Substitutions in a minibinder against a beta-propeller lactonase family protein

Target, a beta-propeller fold lactonase family protein from the Terrabacteria group, possibly one domain of it: GQLSDLELVAQEPNPTYLAFSKAGFLYSVGAEQGLGGIASFSPDHQLINHVVEEGAPLCYVSVDEARGLVYGANYHKGQVLSYRIHEDGHLTFVDQATHQGSGPHENQASPHVHYADLTPDKLLITCDLGTDQVVVYQVDDLGKLTKTKT

Starting binder, 67 residues: QELDFELELEEIEEDDDDVEEGWVRINGYRVRGKRLKGDPHMFLNFAEDQPDAPEYLRNLILRARVN

Backbone model:
Amino acid sequence: GQLSDLELVAQEPNPTYLAFSKAGFLYSVGAEQGLGGIASFSPDHQLINHVVEEGAPLCYVSVDEARGLVYGANYHKGQVLSYRIHEDGHLTFVDQATHQGSGPHENQASPHVHYADLTPDKLLITCDLGTDQVVVYQVDDLGKLTKTKT
Amino acid sequence: QELDFELELEEIEEDDDDVEEGWVRINGYRVRGKRLKGDPHMFLNFAEDQPDAPEYLRNLILRARVN
Repeated sequence: GQLSDLELVAQEPNPTYLAFSKAGFLYSVGAEQGLGGIASFSPDHQLINHVVEEGAPLCYVSVDEARGLVYGANYHKGQVLSYRIHEDGHLTFVDQATHQGSGPHENQASPHVHYADLTPDKLLITCDLGTDQVVVYQVDDLGKLTKTKT
Repeated sequence: QELDFELELEEIEEDDDDVEEGWVRINGYRVRGKRLKGDPHMFLNFAEDQPDAPEYLRNLILRARVN
């Protein structure tokens, strides 16, 4: 295939990962004033808001349409995050879980979560390159995360 | 507003979800491409693995029409 008609959608600091809702909202890894986090954009590509925190930026985002949530993974902080999608499209922080542990290699001194997305049965599966673990969470209707016992 | 960049679609990875993912080269720089199946547009965002890319290219979300 060929590509044509290149257009600007948005300016966003380091937008290294994108996710979409079926309604056309765009969620991006990004930053605001040097603080890393997530950005929400409307279907006409207008910035709605950022949700940011201290430290390294997110590396992965995904959408849970049924619950109205966005999940994030933070590689350097070893975290899984959840955000609520409001009717106007803005995001608010709901919960986070910090992984624990390490691996045998030099770059595995701490957890490194790089993936957070739903299974077909609506559990949140997360993958950690620092601990070499898959950690699964139950998610309630508010977006609160509870680690499952497997 | 259209940008006049050289575009080259390098590969598309089919997925069992509603999303197609691939790689696109813009003026020699590699970016991620994503689109919902059926959408005529692919959204493009810069991959962090290109330290020699101009800073302004690393801070854009773009889209292009798939023909």

The site follows the target from Q2 through the E12–T16 loop to F20, and includes L26 and H45. The binder's last strand pairs with the target's backbone there. All structures and outcomes here are computed predictions, not laboratory measurements. Substitutions are in the binder, and each trial is compared with the parent, the best design so far.

1. Q: In the binder's last strand, A64 packs against target L6 and R65 makes a backbone hydrogen bond with target S4. Does A64Y/R65T improve or worsen predicted binding? A: It worsens it. Y64 still meets target L6, but the backbone bond at 65 moves to target D5, suggesting a disturbed strand pairing.

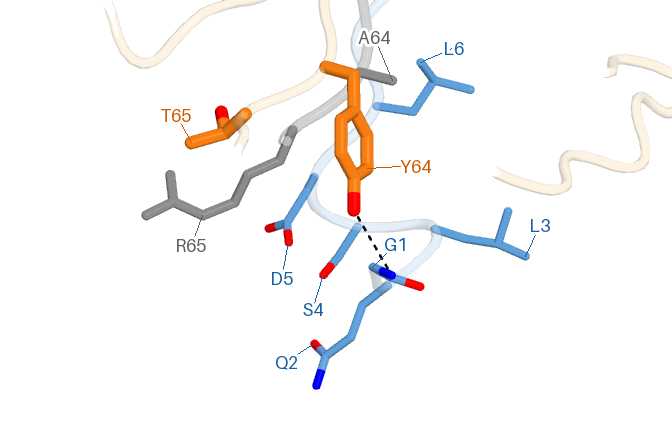
A64Y/R65T beside target S4, D5 and L6, with old side chains gray, new ones orange and target residues blue. Here and below, any dashes link polar atoms that lie close in one sampled model; the text counts only contacts that most of the models share.

2. Q: Binder L9 rests on target G1 and L3, and binder L60 on target L8. How would you characterise the predicted outcome of L9F/L60D? A: Essentially unchanged binding. F9 has no steady contact, while D60 still lies against target L8. Neither leucine seems essential.

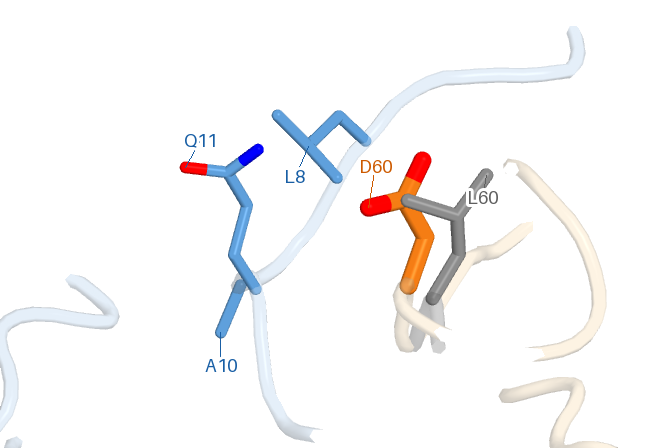
L60D with target L8, A10 and Q11.

3. Q: Binder K34 hydrogen-bonds to target Y17 and the L18 backbone and packs against Y17 and F20; binder L60 touches target L8. Is K34L/L60R predicted to be the better binder? A: No, it is comparable. L34 packs against target L18 and F20, perhaps offsetting the lost hydrogen bonds, and R60 keeps the contact with target L8.

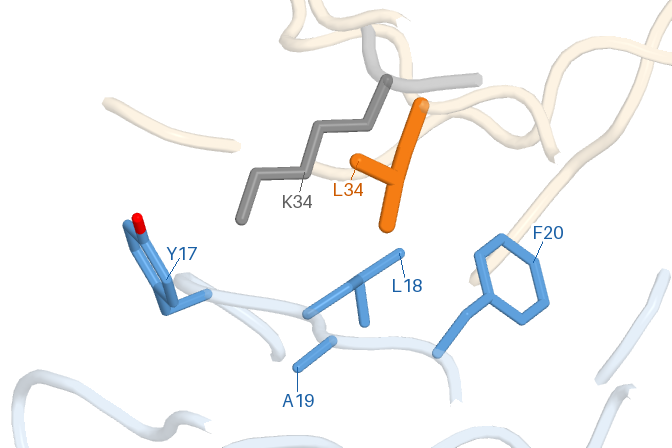
K34L with target Y17, L18 and F20.

4. Q: Binder L7 packs against target L3 and L6. Binder R63 makes a backbone bond and a salt bridge with target E7, and touches target V9 and H45. Would L7E/R63P hurt the predicted grip? A: Yes, severely. No reliable pose emerges. Proline lacks the amide hydrogen used in strand pairing, and glutamate suits a leucine patch poorly, so either could be responsible.

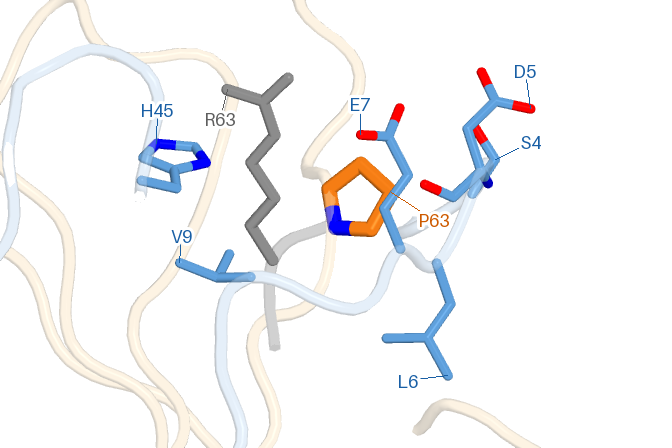
R63P laid onto the parent's pose, with target E7, V9 and H45.

5. Q: Binder L3 touches target L6, and binder R63 has its salt bridge to target E7. True or false: L3W/R63V and the parent are predicted to bind about equally? A: True. W3 still meets target L6. V63 keeps the backbone bond and packs against target E7 and V9, so the salt bridge appears dispensable.

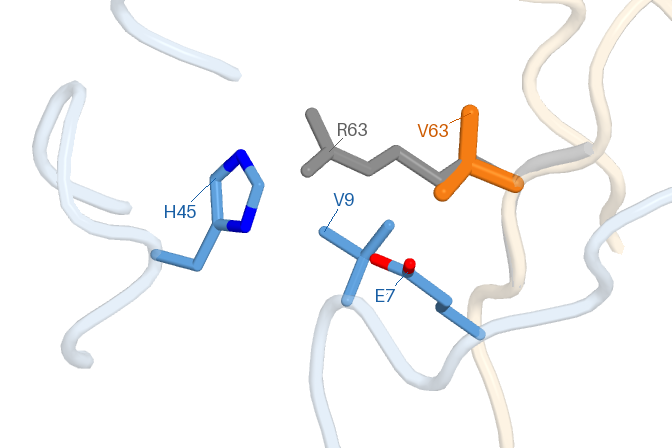
R63V with target E7, V9 and H45.

6. Q: Binder Q1 has no steady contact. Binder I61 pairs with the backbone of target V9 and A10, nestling among their side chains and P15, L18 and L26. Is Q1R/I61F predicted to disrupt association? A: Yes, association is weakened. R1 only grazes the target. F61 reaches target F41 but loses A10 and L18, and one backbone bond shifts to E12. The ring may fit this hydrophobic pocket poorly.

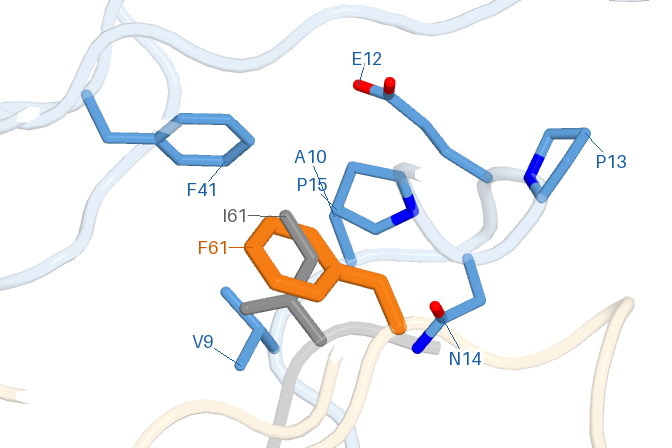
I61F with target V9, A10, E12, P15 and F41.

7. Q: Binder R63 and R65 pair with the backbone of target E7 and S4. Does R63E/R65S improve or worsen modelled binding? A: It worsens it. Both backbone bonds disappear, and E63 merely brushes target H45. Repulsion from target E7 is plausible, though S65 may contribute.

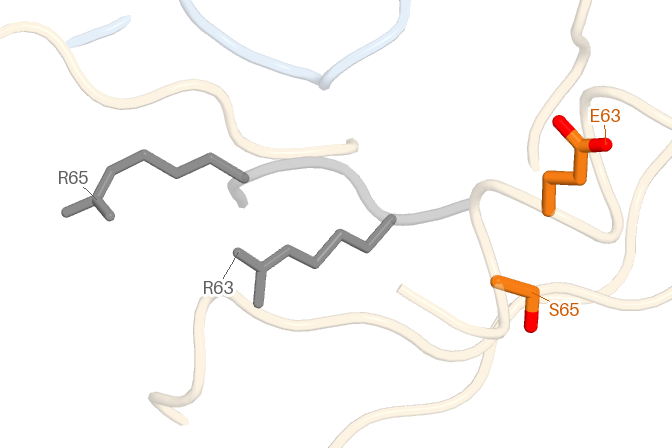
R63E/R65S with the parent laid onto the new pose and no target residue near enough to draw.

8. Q: Binder F5 packs against target L6, and binder R63 against target E7, V9 and H45. What is the predicted outcome of F5L/R63Q? A: Binding is about the same. L5 keeps the contact with target L6, and Q63 retains the backbone bond to target E7 and packing against V9. Again, pairing seems to matter more than positive charge.

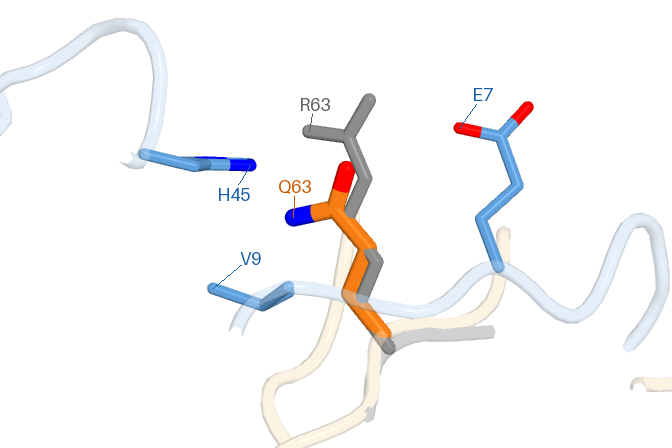
R63Q with target E7, V9 and H45.

9. Q: Binder L36 touches target F20, and binder F43 packs against target V9, F20 and H45. Is L36R/F43Y predicted to bind better? A: Yes, and it becomes the parent. Y43 keeps the ring's contacts and adds a hydrogen bond to target H45. R36 bonds to the backbone of target F20 and lies along S21 and K22. Either new polar contact could explain the gain.

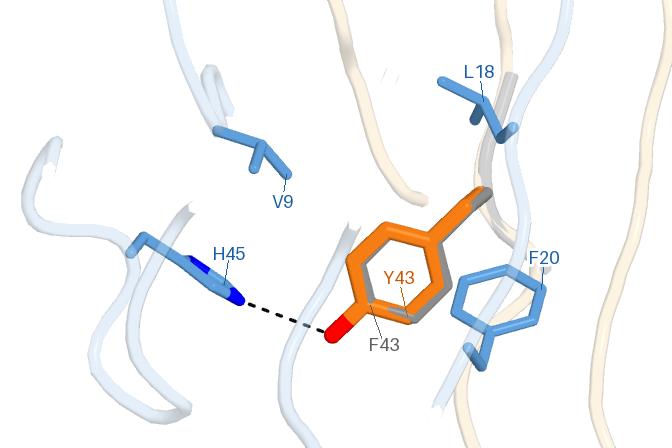
F43Y with target V9, L18, F20 and H45.

10. Q: Binder V24 touches target L3. Binder R65 pairs with target S4 and, in this parent, forms a salt bridge with target D5. Would V24N/R65P hurt the modelled grip? A: Yes, it would weaken it. N24 makes no steady contact. P65 rests on target S4 and D5 without either bond, and binder N67 loses its pairing with target Q2. The strand's end probably frays.

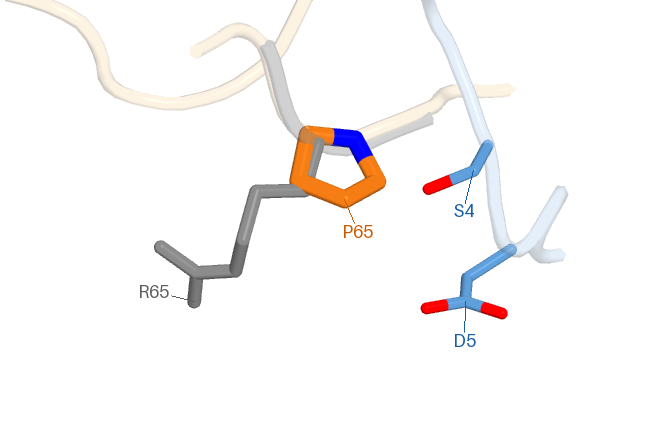
R65P with target S4 and D5.

11. Q: Binder F46 grazes target P15 and T16, and binder L60 lies on target L8. True or false: F46T/L60I is predicted to bind about as well as the parent? A: True. T46 packs against target N14, P15 and T16, and I60 stays on L8. The closer loop contact brings no evident benefit.

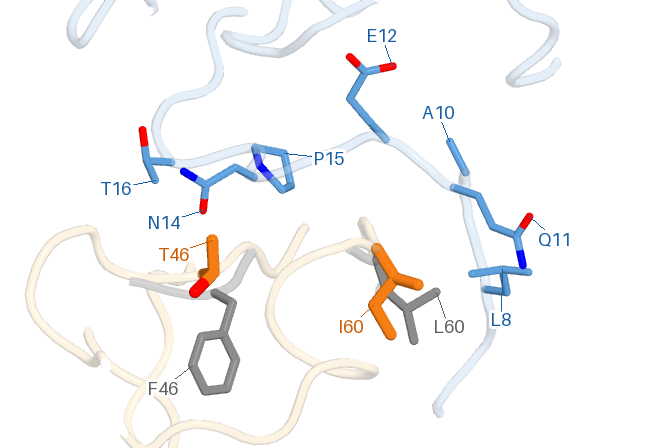
F46T/L60I with target L8, N14, P15 and T16.

12. Q: Binder L3 now only brushes target L6, while binder A64 packs against it. Is L3I/A64G predicted to disrupt association? A: Yes, association suffers. I3 has no steady contact, and G64 only skims target residues L3 to L6. Glycine removes a packing methyl group and may loosen the strand.

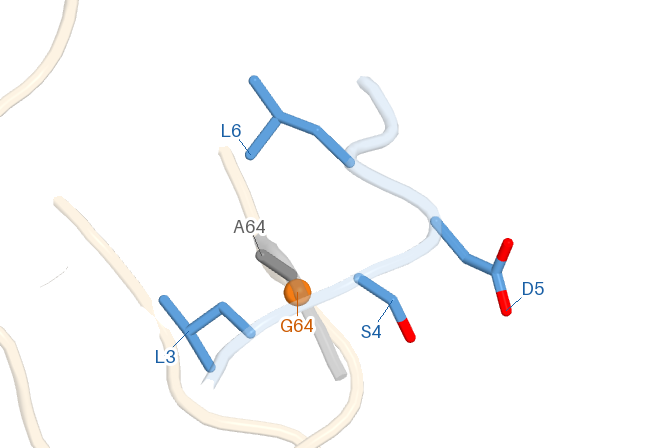
A64G with target L3, S4, D5 and L6.

13. Q: Binder L9 touches target G1, and binder E48 touches target T16. Does L9Q/E48D improve or worsen predicted binding? A: Neither; it looks neutral. Q9 has no steady contact, and the shorter D48 still reaches target T16. Both positions seem peripheral.

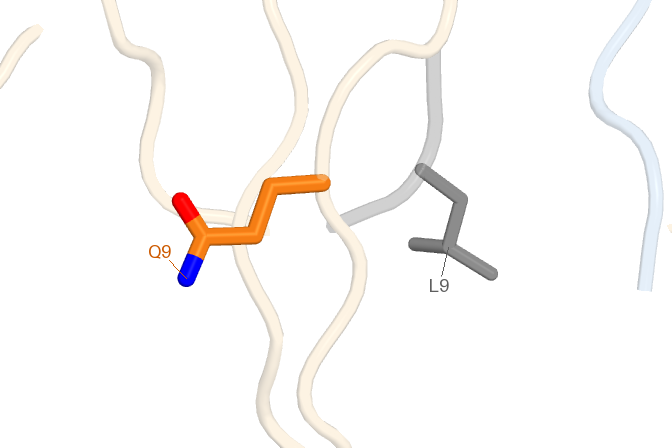
L9Q with the parent laid onto the new pose and no target residue near enough to draw.

14. Q: Binder loop residues N27 and A47 have no steady target contact. How would you characterise the predicted outcome of N27G/A47D? A: Improved binding, so both substitutions carry forward. G27 stays clear of the target and D47 just grazes target T16. The contacts do not explain the gain.

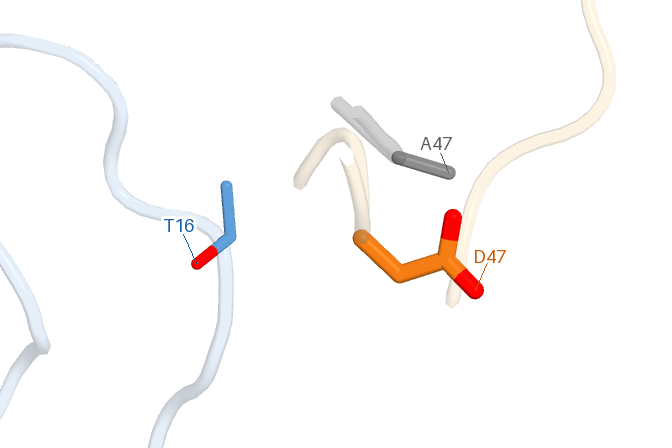
A47D with target T16.

15. Q: Binder R63 engages target E7, V9 and H45, and binder V66 packs against target L3. Is R63Y/V66N predicted to be the better binder? A: No, it is far worse. The complex cannot be placed with confidence. Tyrosine may crowd its neighbours, or asparagine, a poor strand former, may spoil the hydrophobic contact at 66.

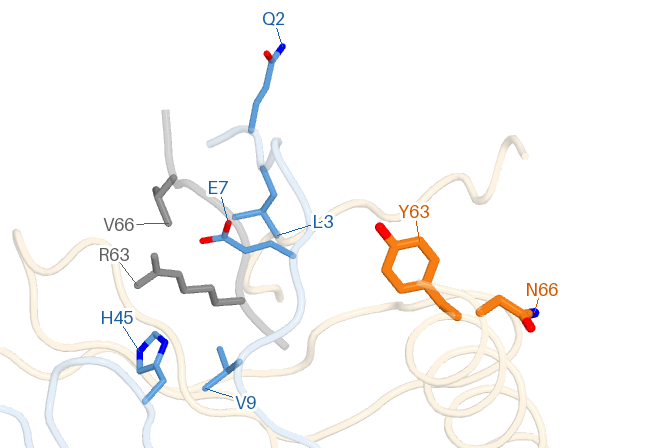
R63Y/V66N laid onto the parent's pose, with target L3, E7, V9 and H45.

16. Q: Binder V24 packs against target L3, and binder L60 against target L8 and Q11. Would V24A/L60Q hurt the predicted grip? A: No, it would improve it, and this becomes the parent. A24 scarcely reaches target L3, and Q60 keeps L8. Binder I26, R32 and I61 gain contacts with target L6, Y17 and E12 respectively. The binder may settle differently, but neither substitution can be credited alone.

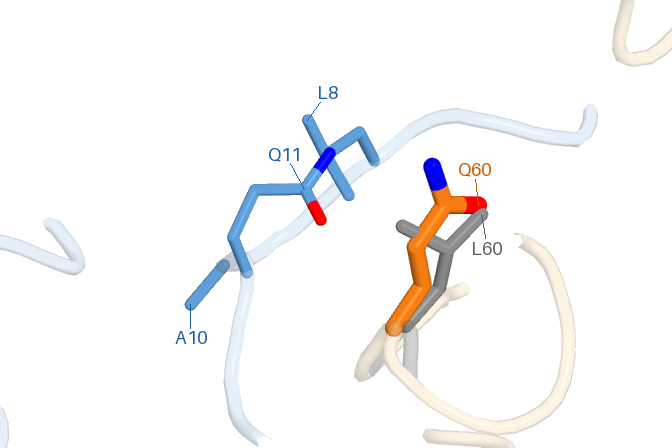
L60Q with target L8, A10 and Q11.

17. Q: Binder A64 packs against target L3 and L6, and binder R65 pairs with target S4. True or false: A64E/R65E and the parent are predicted to bind about equally? A: False; the variant is far worse. No dependable pose is found. One new negative charge would face the target's leucines and the other would lie near target D5, both plausibly unfavourable.

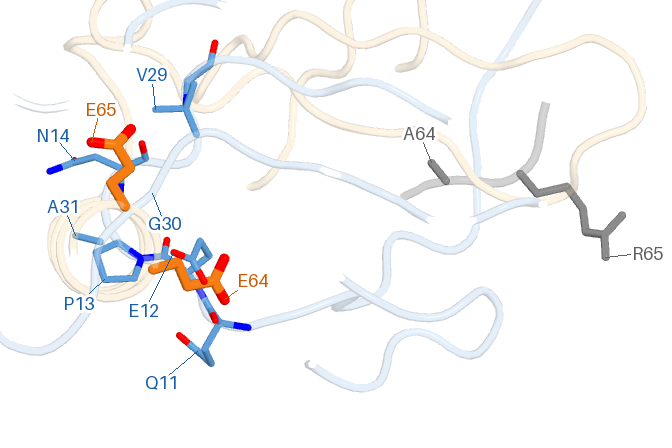
A64E/R65E laid onto the parent's pose, with target residues including Q11, E12, P13 and N14.

The best design comes from trial 16 and carries V24A/N27G/L36R/F43Y/A47D/L60Q. It has a confidently modelled interface and is predicted to bind far better than the starting binder.

Final binder: QELDFELELEEIEEDDDDVEEGWARIGGYRVRGKRRKGDPHMYLNFDEDQPDAPEYLRNQILRARVN

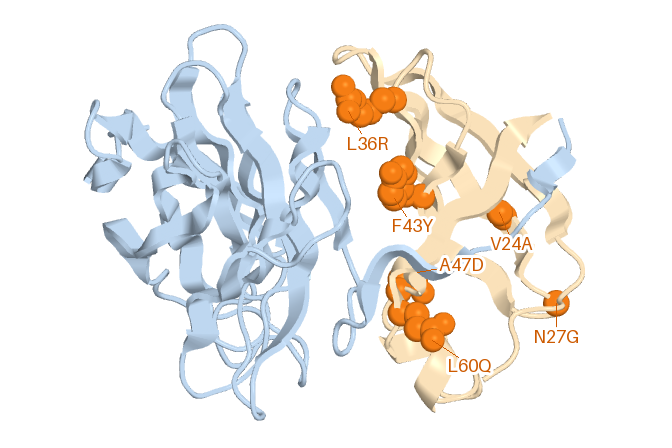
The final complex, with the target pale blue, the binder pale orange and side chains that differ from the start as orange spheres.

What does this target want? The predictions favor an unbroken strand pairing, with binder positions 59, 61, 63, 65 and 67 bonding to the target backbone between E12 and Q2. Along that strand they favor isoleucine at 61 for the pocket of target V9, P15, L18 and L26, and L62, a small A64 and V66 against the target's L3, L6 and L8. Arginine is retained at 65 and 63, although 63 also accepts valine or glutamine.

Beside the strand, the favored design has Y43 packing against target F20 and hydrogen-bonding to H45, R36 reaching the target backbone near F20, and N45 bonding to the backbone of target P15 and T16. Binder positions 9 and 60 tolerate varied side chains.

The predictions argue against proline or glutamate at binder 63 and 65, an aromatic ring at 61, 63 or 64, glycine or glutamate at 64, and lost hydrophobicity at 7 or 66. Every substitution was tried with a partner, so these individual preferences remain inferences.